The target was a thioredoxin-like fold domain-containing protein from unclassified Paracoccaceae.

Target sequence: MRKLIQTTVTAVMIATAQASAAYELIMVEQQGCHYCERWKEEIGPIYPKTDVGMFAPIRMVDITNVDSTPEIAAAVVFTPTFIITDGERELTRMEGYMSEDFFWGVLEMILERETEFKATGR

Starting binder: DPDRDRRERLIRTLETAIEIRRREIDDNDDPDEETIRQLIADVLIVEALRRGNLDLALAINRFFAQ

In silico complex, binder last:
């Protein structure tokens, strides 16, 4: 009995050392979404190759699966909706996609404000 | 101010896109509705960003991307 108690106490001290979050960009999409298809054509092939994309990898979620996605904090009524998570919970969201320049510029500003992200292109 | 510098770079980039779209519209007797929508959105977004209002810029993006 005494040896089991000592082993349990030692294991607890390691769990709190995690510094870095596993950030994600969730893209909520649906079939027939015109602006979702434009994002996939214009941004999709490039996104995983960028500093932003490596820092916050893309994860596609169909709008019918939002209720079963625990990181998503509120209802989603627009597609595409981009949700920045720390791997456990939603930090912020960007609803809609109109242009590449707006997407990159605003996403980078959000990440630098909400996370430890630093753009290397500075 | 790092946020100001990023905002100004985005404004300059969007102003370039506005100029390109204006030329596309000027060169066409029947311009595409999507090109017109993007021009209007970018003009309004630039104005919101010049006022330092990111939330307004996001709302404009959402409105036009429905």
């Amino acid at each position: 009995m005494r040896k089991l108690i000592q082993t349990t106490v030692t294991a607890v001290m390691i769990a709190t050392a995690q510094a870095s979050a596993a950030y994600e960009l969730i893209m909520v999409e649906q079939q027939g979404c015109h602006y979702c298809e434009r994002w996939k054509e214009e941004i999709g092939p490039i996104y995983p190759k960028t500093d932003v994309g490596m820092f916050a990898p893309i994860r596609m979620v169909d709008i019918t699966n939002v209720d079963s996605t625990p990181e998503i904090a509120a209802a989603v009524v627009f597609t595409p909706t981009f949700i920045i998570t720390d791997g456990e919970r939603e930090l912020t969201r960007m609803e809609g996609y109109m242009s590449e320049d707006f997407f990159w510029g605003v996403l980078e500003m959000i990440l630098e404000r909400e996370t430890e992200f630093k753009a290397t292109g500075r | 101010d790092p946020d100001r510098d990023r905002r100004e770079r985005l404004i300059r980039t969007l102003e370039t896109a506005i100029e390109i779209r204006r030329r596309e519209i000027d060169d066409n007797d029947d311009p595409d509705e999507e090109t017109i929508r993007q021009l209007i959105a970018d003009v309004l977004i630039v104005e919101a960003l010049r006022r330092g209002n990111l939330d307004l810029a996001l709302a404009i993006n959402r409105f036009f991307a429905q």

Every structure we will look at, and every outcome, was computed rather than measured.

## Step 1: A65I

We began on the binder's third helix, where A65I was predicted to fall below the baseline. Alanine had nestled against the target loop G96, Y97 and M98. Isoleucine reached target F78 and E95 but left Y97, while binder Q38 and N61 each lost a hydrogen bond to the loop's backbone. The branched side chain probably crowded this close approach.

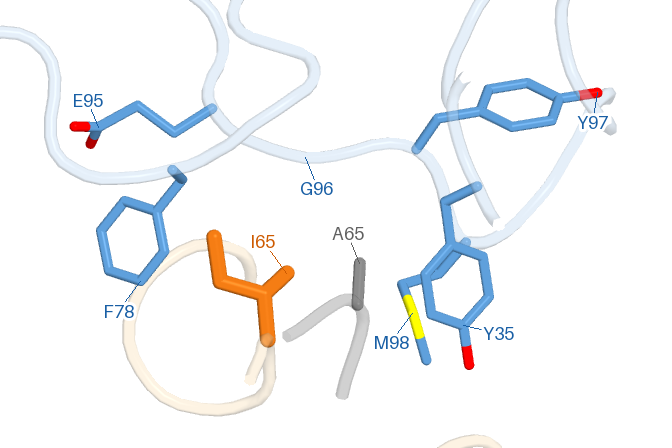
A65I is shown by target F78 and E95 to M98, with the old side chain gray, the new one orange and target residues blue. Throughout, dashed lines are the polar contacts of just the one model drawn; the text goes by what most predictions agree on, which may be fewer bonds.

## Step 2: L10M

As for L10M, on the first helix, the binder ended up with weaker predicted binding. Leucine had rested on target G105, and methionine kept that contact and added V106. The contacts do not explain the decline.

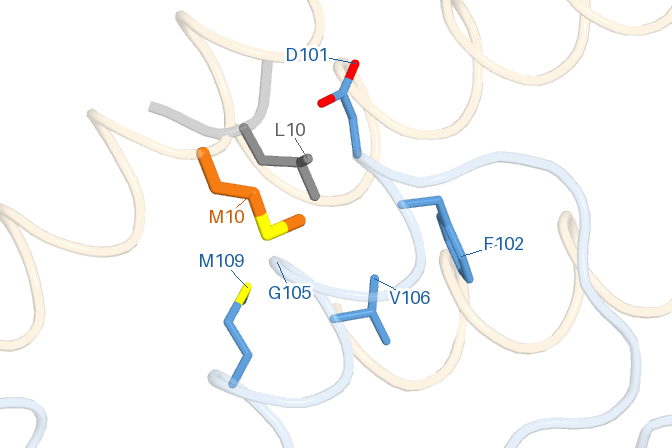
L10M is shown near target G105 and V106.

## Step 3: A17H and A57F

Carrying A17H and A57F, on the first and third helices, the binder had a far weaker predicted interaction than the baseline. The alanines had only grazed target D101 and F102, respectively, and the variant could not be placed reliably. Either ring may have been too bulky.

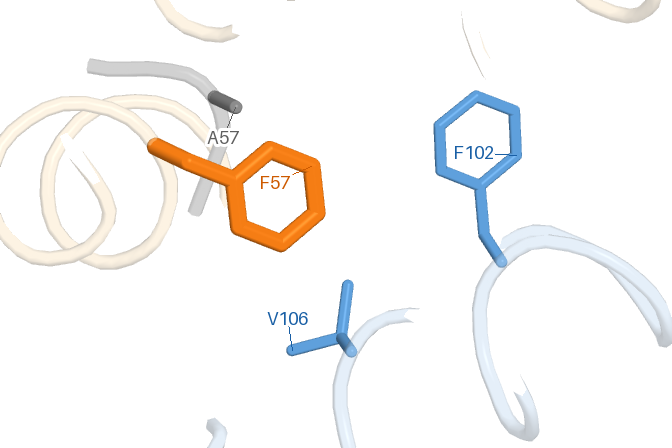
A57F is shown with target F102 and V106.

## Step 4: R62E

The prediction for R62E, on the third helix, placed it far below the baseline. Arginine had lain against target F78 and formed a salt bridge with E95. With glutamate, no dependable binding arrangement emerged, plausibly because two negative charges now faced each other.

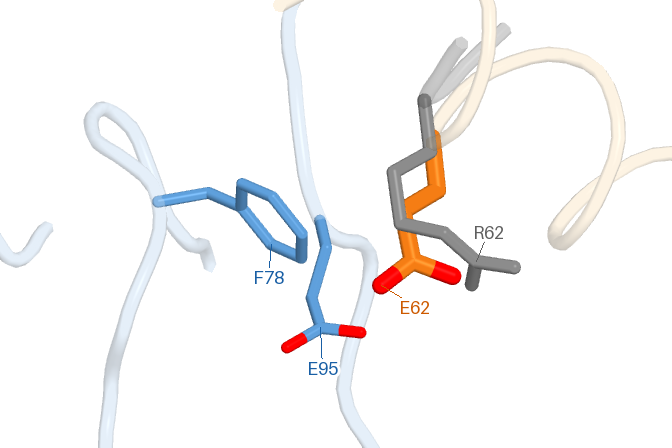
R62E is shown with target F78 and E95.

## Step 5: E34Y and N61K

With E34Y on the second helix and N61K on the third, the binder was predicted to bind much worse. Binder E34 had paired with target R38, and N61 had hydrogen-bonded to the backbone of target E95 and G96. Both polar anchors were replaced at once and the modelled placement became uncertain, so we could not divide the blame.

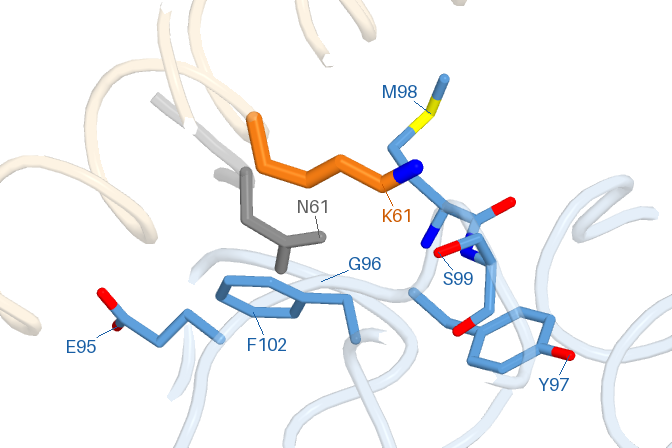
N61K is shown near target E95, G96 and F102, with the variant laid onto the earlier design's pose.

## Step 6: A65S

Carrying A65S, the binder formed a far stronger predicted interaction. Serine kept alanine's contacts with target G96, Y97 and M98, touched Y35, and hydrogen-bonded to the backbone of Y97. Elsewhere, binder R6 gained a salt bridge with target E108. The likely lesson was that a small hydroxyl could engage the loop without crowding it. This became the baseline.

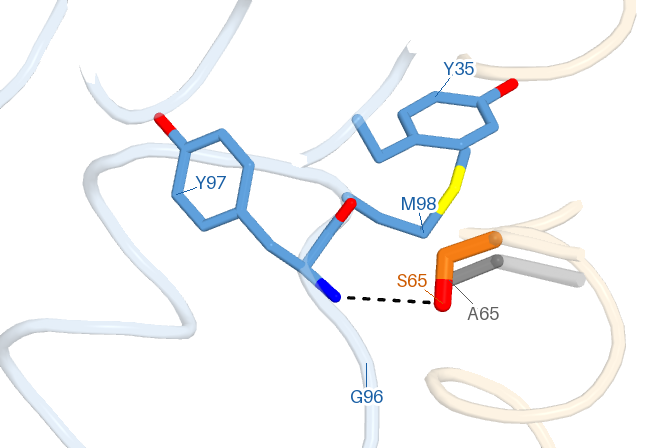
A65S is shown beside target Y35, G96, Y97 and M98.

## Step 7: L10V and A41H

The pair L10V and A41H came out below the baseline in the predictions. Binder L10 now lay on target F102 and G105, and valine traded F102 for M109. On the second helix, H41 reached target M98 and F102, where alanine had only brushed M98. Binder A57 and L58 also lost F102, so disturbed packing around that ring may have been the cost.

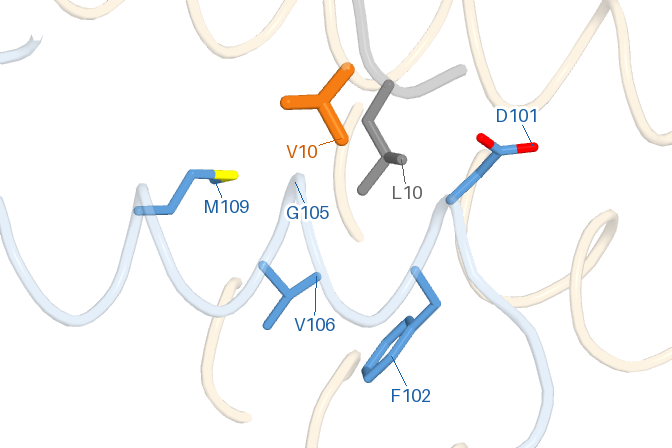
L10V is shown near target F102, G105 and M109.

## Step 8: Q38V and N61Y

As for Q38V and N61Y, predicted binding ended up far worse. On the second helix, valine still touched target M98 but could not make glutamine's hydrogen bonds to target R38 and the M98 backbone. Tyrosine covered more of the loop than asparagine, yet kept only M98 of the backbone bonds to target E95, G96 and M98. Added packing apparently could not repay the pair's polar losses.

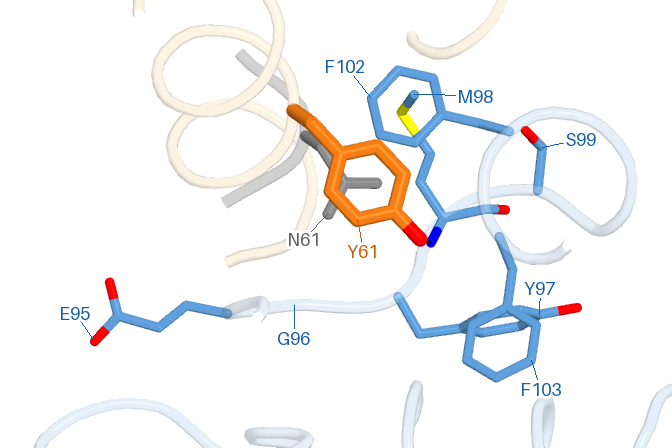
N61Y is shown with target E95 to M98 and F102.

## Step 9: L10F

With L10F, the modelled interaction was much weaker than the baseline's. Phenylalanine extended leucine's contacts with target F102 and G105 to D101, V106 and M109, but binder A57 and L58 came away from F102. The ring seemed to gain its contacts at its neighbors' expense.

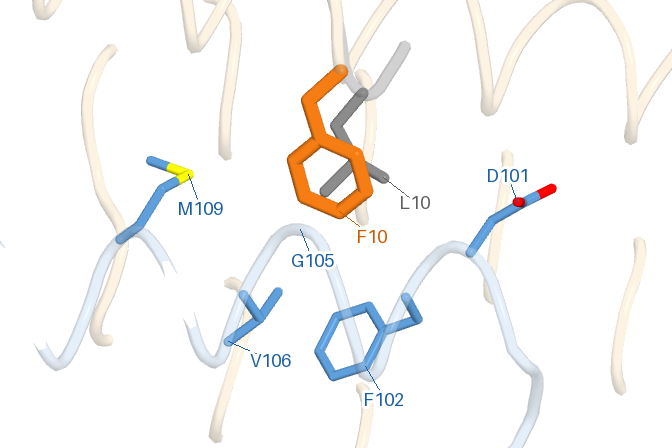
L10F is shown among target D101, F102, G105, V106 and M109.

## Step 10: E34D and L58V

The predictions put E34D with L58V far below the baseline. Binder E34 had hydrogen-bonded to target Y35 and paired with R38, while L58, on the third helix, had sat against target M94 and F102. Both replacements hardly reached the target. Each kept the original chemistry in a shorter side chain, suggesting that length mattered at one or both sites.

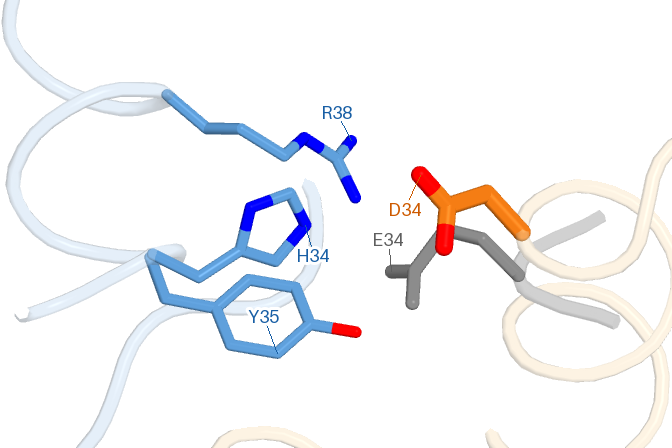
E34D is shown near target H34, Y35 and R38.

## Step 11: L58W

As for L58W, the binder was expected to bind less well. Tryptophan kept target F102 but left M94 for V106 and I110, and binder S65 lost touch with target M98. Leucine perhaps fitted better because it spanned the target's strand and helix, from M94 to F102.

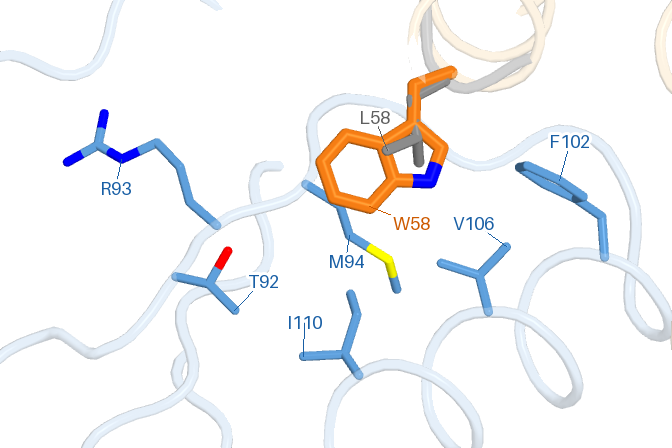
L58W is shown with target M94, F102, V106 and I110.

## Step 12: E34R

Carrying E34R, the binder had a weaker predicted interaction. Arginine found a salt bridge with target E42, but gave up glutamate's hydrogen bond to Y35 and put a positive charge beside target R38. Binder S65 also lost Y35. Those costs apparently outweighed the new pairing.

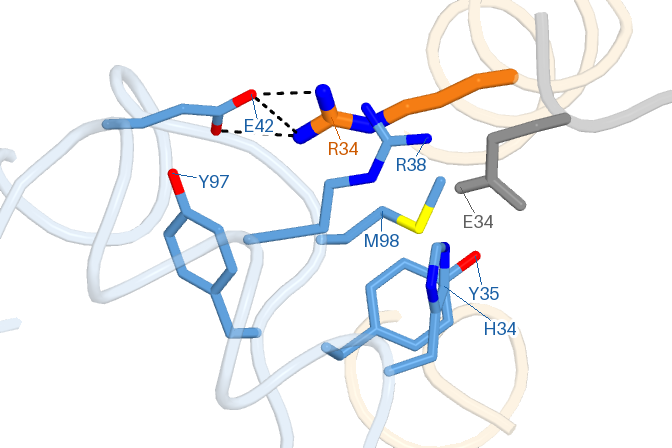
E34R is shown near target Y35, R38 and E42.

## Step 13: L10H

The computed result for L10H lay far below the baseline. Histidine stayed on target G105 but left F102, touching W104 and hydrogen-bonding to D101. The binder shifted, and its E34 lost the salt bridge with target R38. Since methionine, phenylalanine and, in a pair, valine had also fared worse, leucine's shape probably mattered as well as its hydrophobicity.

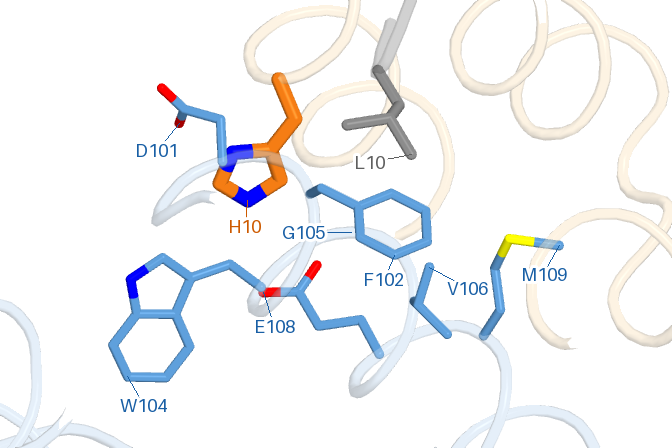
L10H is shown with target D101, F102, W104 and G105.

## Step 14: P2R and Q38K

With P2R and Q38K, the binder ended up with better predicted binding. Position 2, at the start of the first helix, had no steady target contact before or after. Lysine gave up glutamine's hydrogen bonds but formed salt bridges with target E42 and E100, despite the like charge of target R38 nearby. That made lysine the likelier contributor, though this step could not separate the two. Both edits entered the baseline.

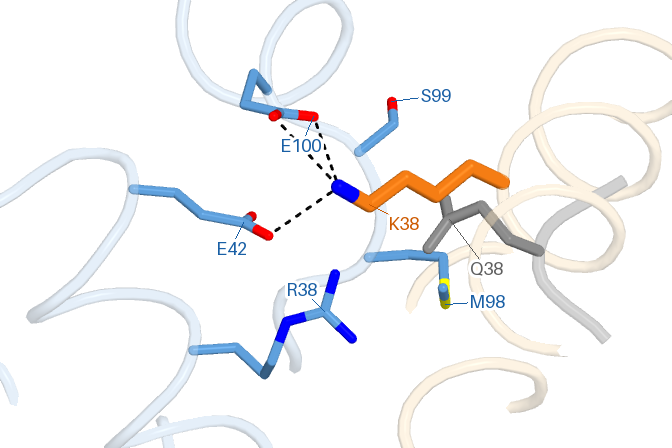
Q38K is shown among target R38, E42, M98 and E100.

## Step 15: R6L

Carrying R6L, on the first helix, the binder formed a stronger predicted interaction. Arginine had lain against target M109, E112 and R113, by now without a salt bridge. Leucine kept M109 and E112, while binder R2 gained a salt bridge with target E112 and a hydrogen bond to the A119 backbone. Leucine may have suited the methionine while freeing E112 for another partner. R6L joined the baseline.

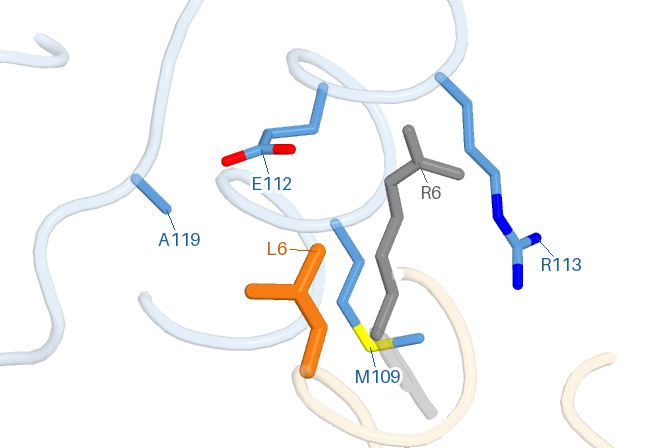
R6L is shown near target M109, E112 and R113.

## Step 16: K38Q

The reversal K38Q was predicted to rank below the baseline. Glutamine recovered its hydrogen bond to the target M98 backbone, but lysine's salt bridges with E42 and E100 disappeared, as did the one between binder R21 and target E100. This step isolated position 38 and supported a real contribution from lysine, probably through its charge.

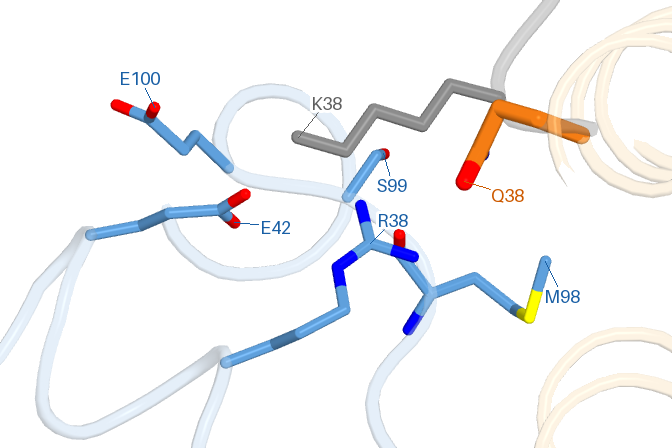
K38Q is shown with target R38, E42, M98 and E100.

## Step 17: R62H

As for R62H, predicted binding stayed about the same, and the baseline kept arginine. Histidine still lay against target F78 and E95, with a hydrogen bond to E95 replacing the salt bridge. So a positive charge seemed optional here, and glutamate's earlier trouble more likely came from repulsion.

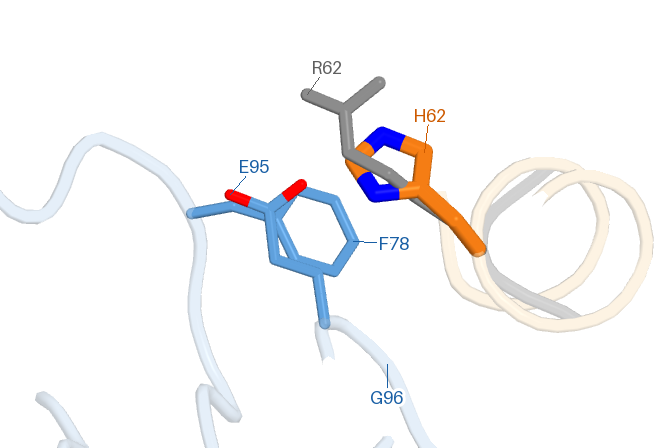
R62H is shown beside target F78 and E95.

## Step 18: L14Y and A17K

Carrying L14Y and A17K, both on the first helix, the binder had a weaker modelled interaction. Lysine formed a salt bridge with target D101, which alanine had scarcely touched. But tyrosine largely lost leucine's packing against target D101 and F102, and binder L10 lost F102 too. That packing may have been worth more than the salt bridge.

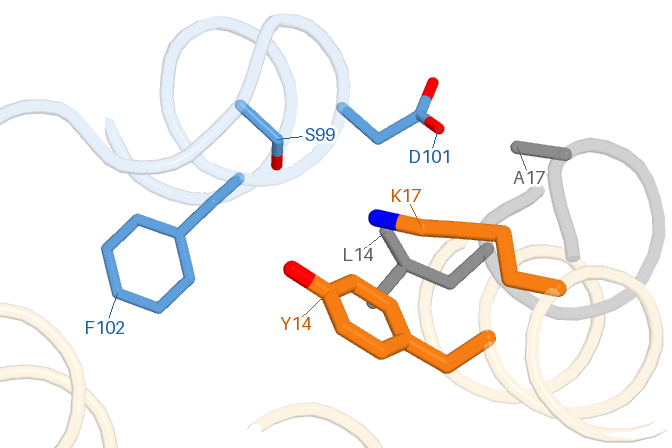
L14Y and A17K are shown near target S99, D101 and F102.

## Step 19: F64M

The prediction for F64M, on the third helix, placed it below the baseline. Both side chains rested on target M98, so the local contacts did not explain the result. Farther away, binder R2 lost its salt bridge with target E112 and its bond to A119, with no clear link to the edit.

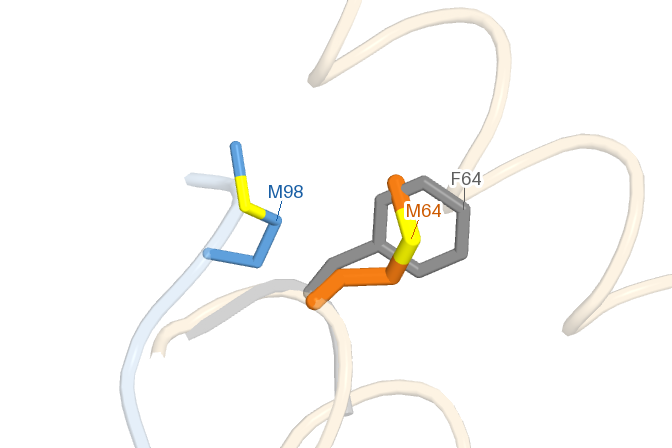
F64M is shown beside target M98.

## What this target wants

The best design came from step 15 and carried P2R, R6L, Q38K and A65S. It was predicted to bind far better than the start, with a confidently modelled interface.

Final binder: DRDRDLRERLIRTLETAIEIRRREIDDNDDPDEETIRKLIADVLIVEALRRGNLDLALAINRFFSQ

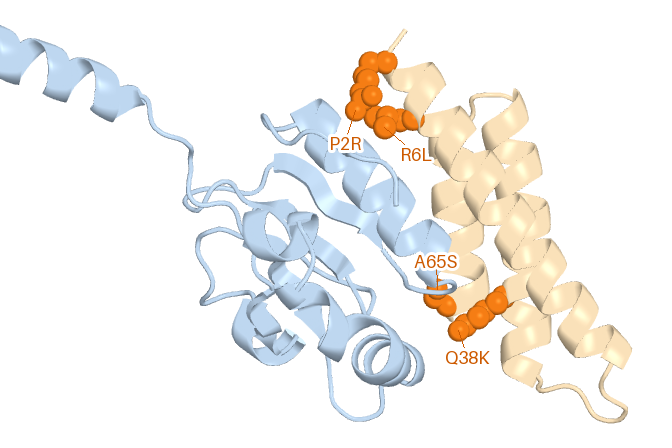
The final complex is shown with the target pale blue, the binder pale orange and side chains that differ from the start as orange spheres.

The predictions favored a snug hydrophobic core around target F102, formed by binder L10, L14, I45, A57 and L58. Leucine beat every alternative tried at 10 and 58. Beside that core, they favored leucine at binder position 6 against target M109, and phenylalanine at 64 against M98.

Along the target backbone from E95 to M98, they favored compact hydrogen-bonding side chains, above all serine at binder position 65. Asparagine at 61 also looked worth keeping, though it was only replaced alongside other edits.

Around the edges, they favored lysine at binder position 38 for target E42 and E100, glutamate at 34 near target Y35 and R38, and arginine or histidine at 62 for target F78 and E95. Binder R2 paired with target E112, but was never tested alone.

They disfavored branched bulk at binder position 65, rings at 10 and 58, a negative charge at 62 and a positive one at 34. Extra contacts at one position often failed to help, especially when neighboring residues lost their hold on target F102 or the loop backbone.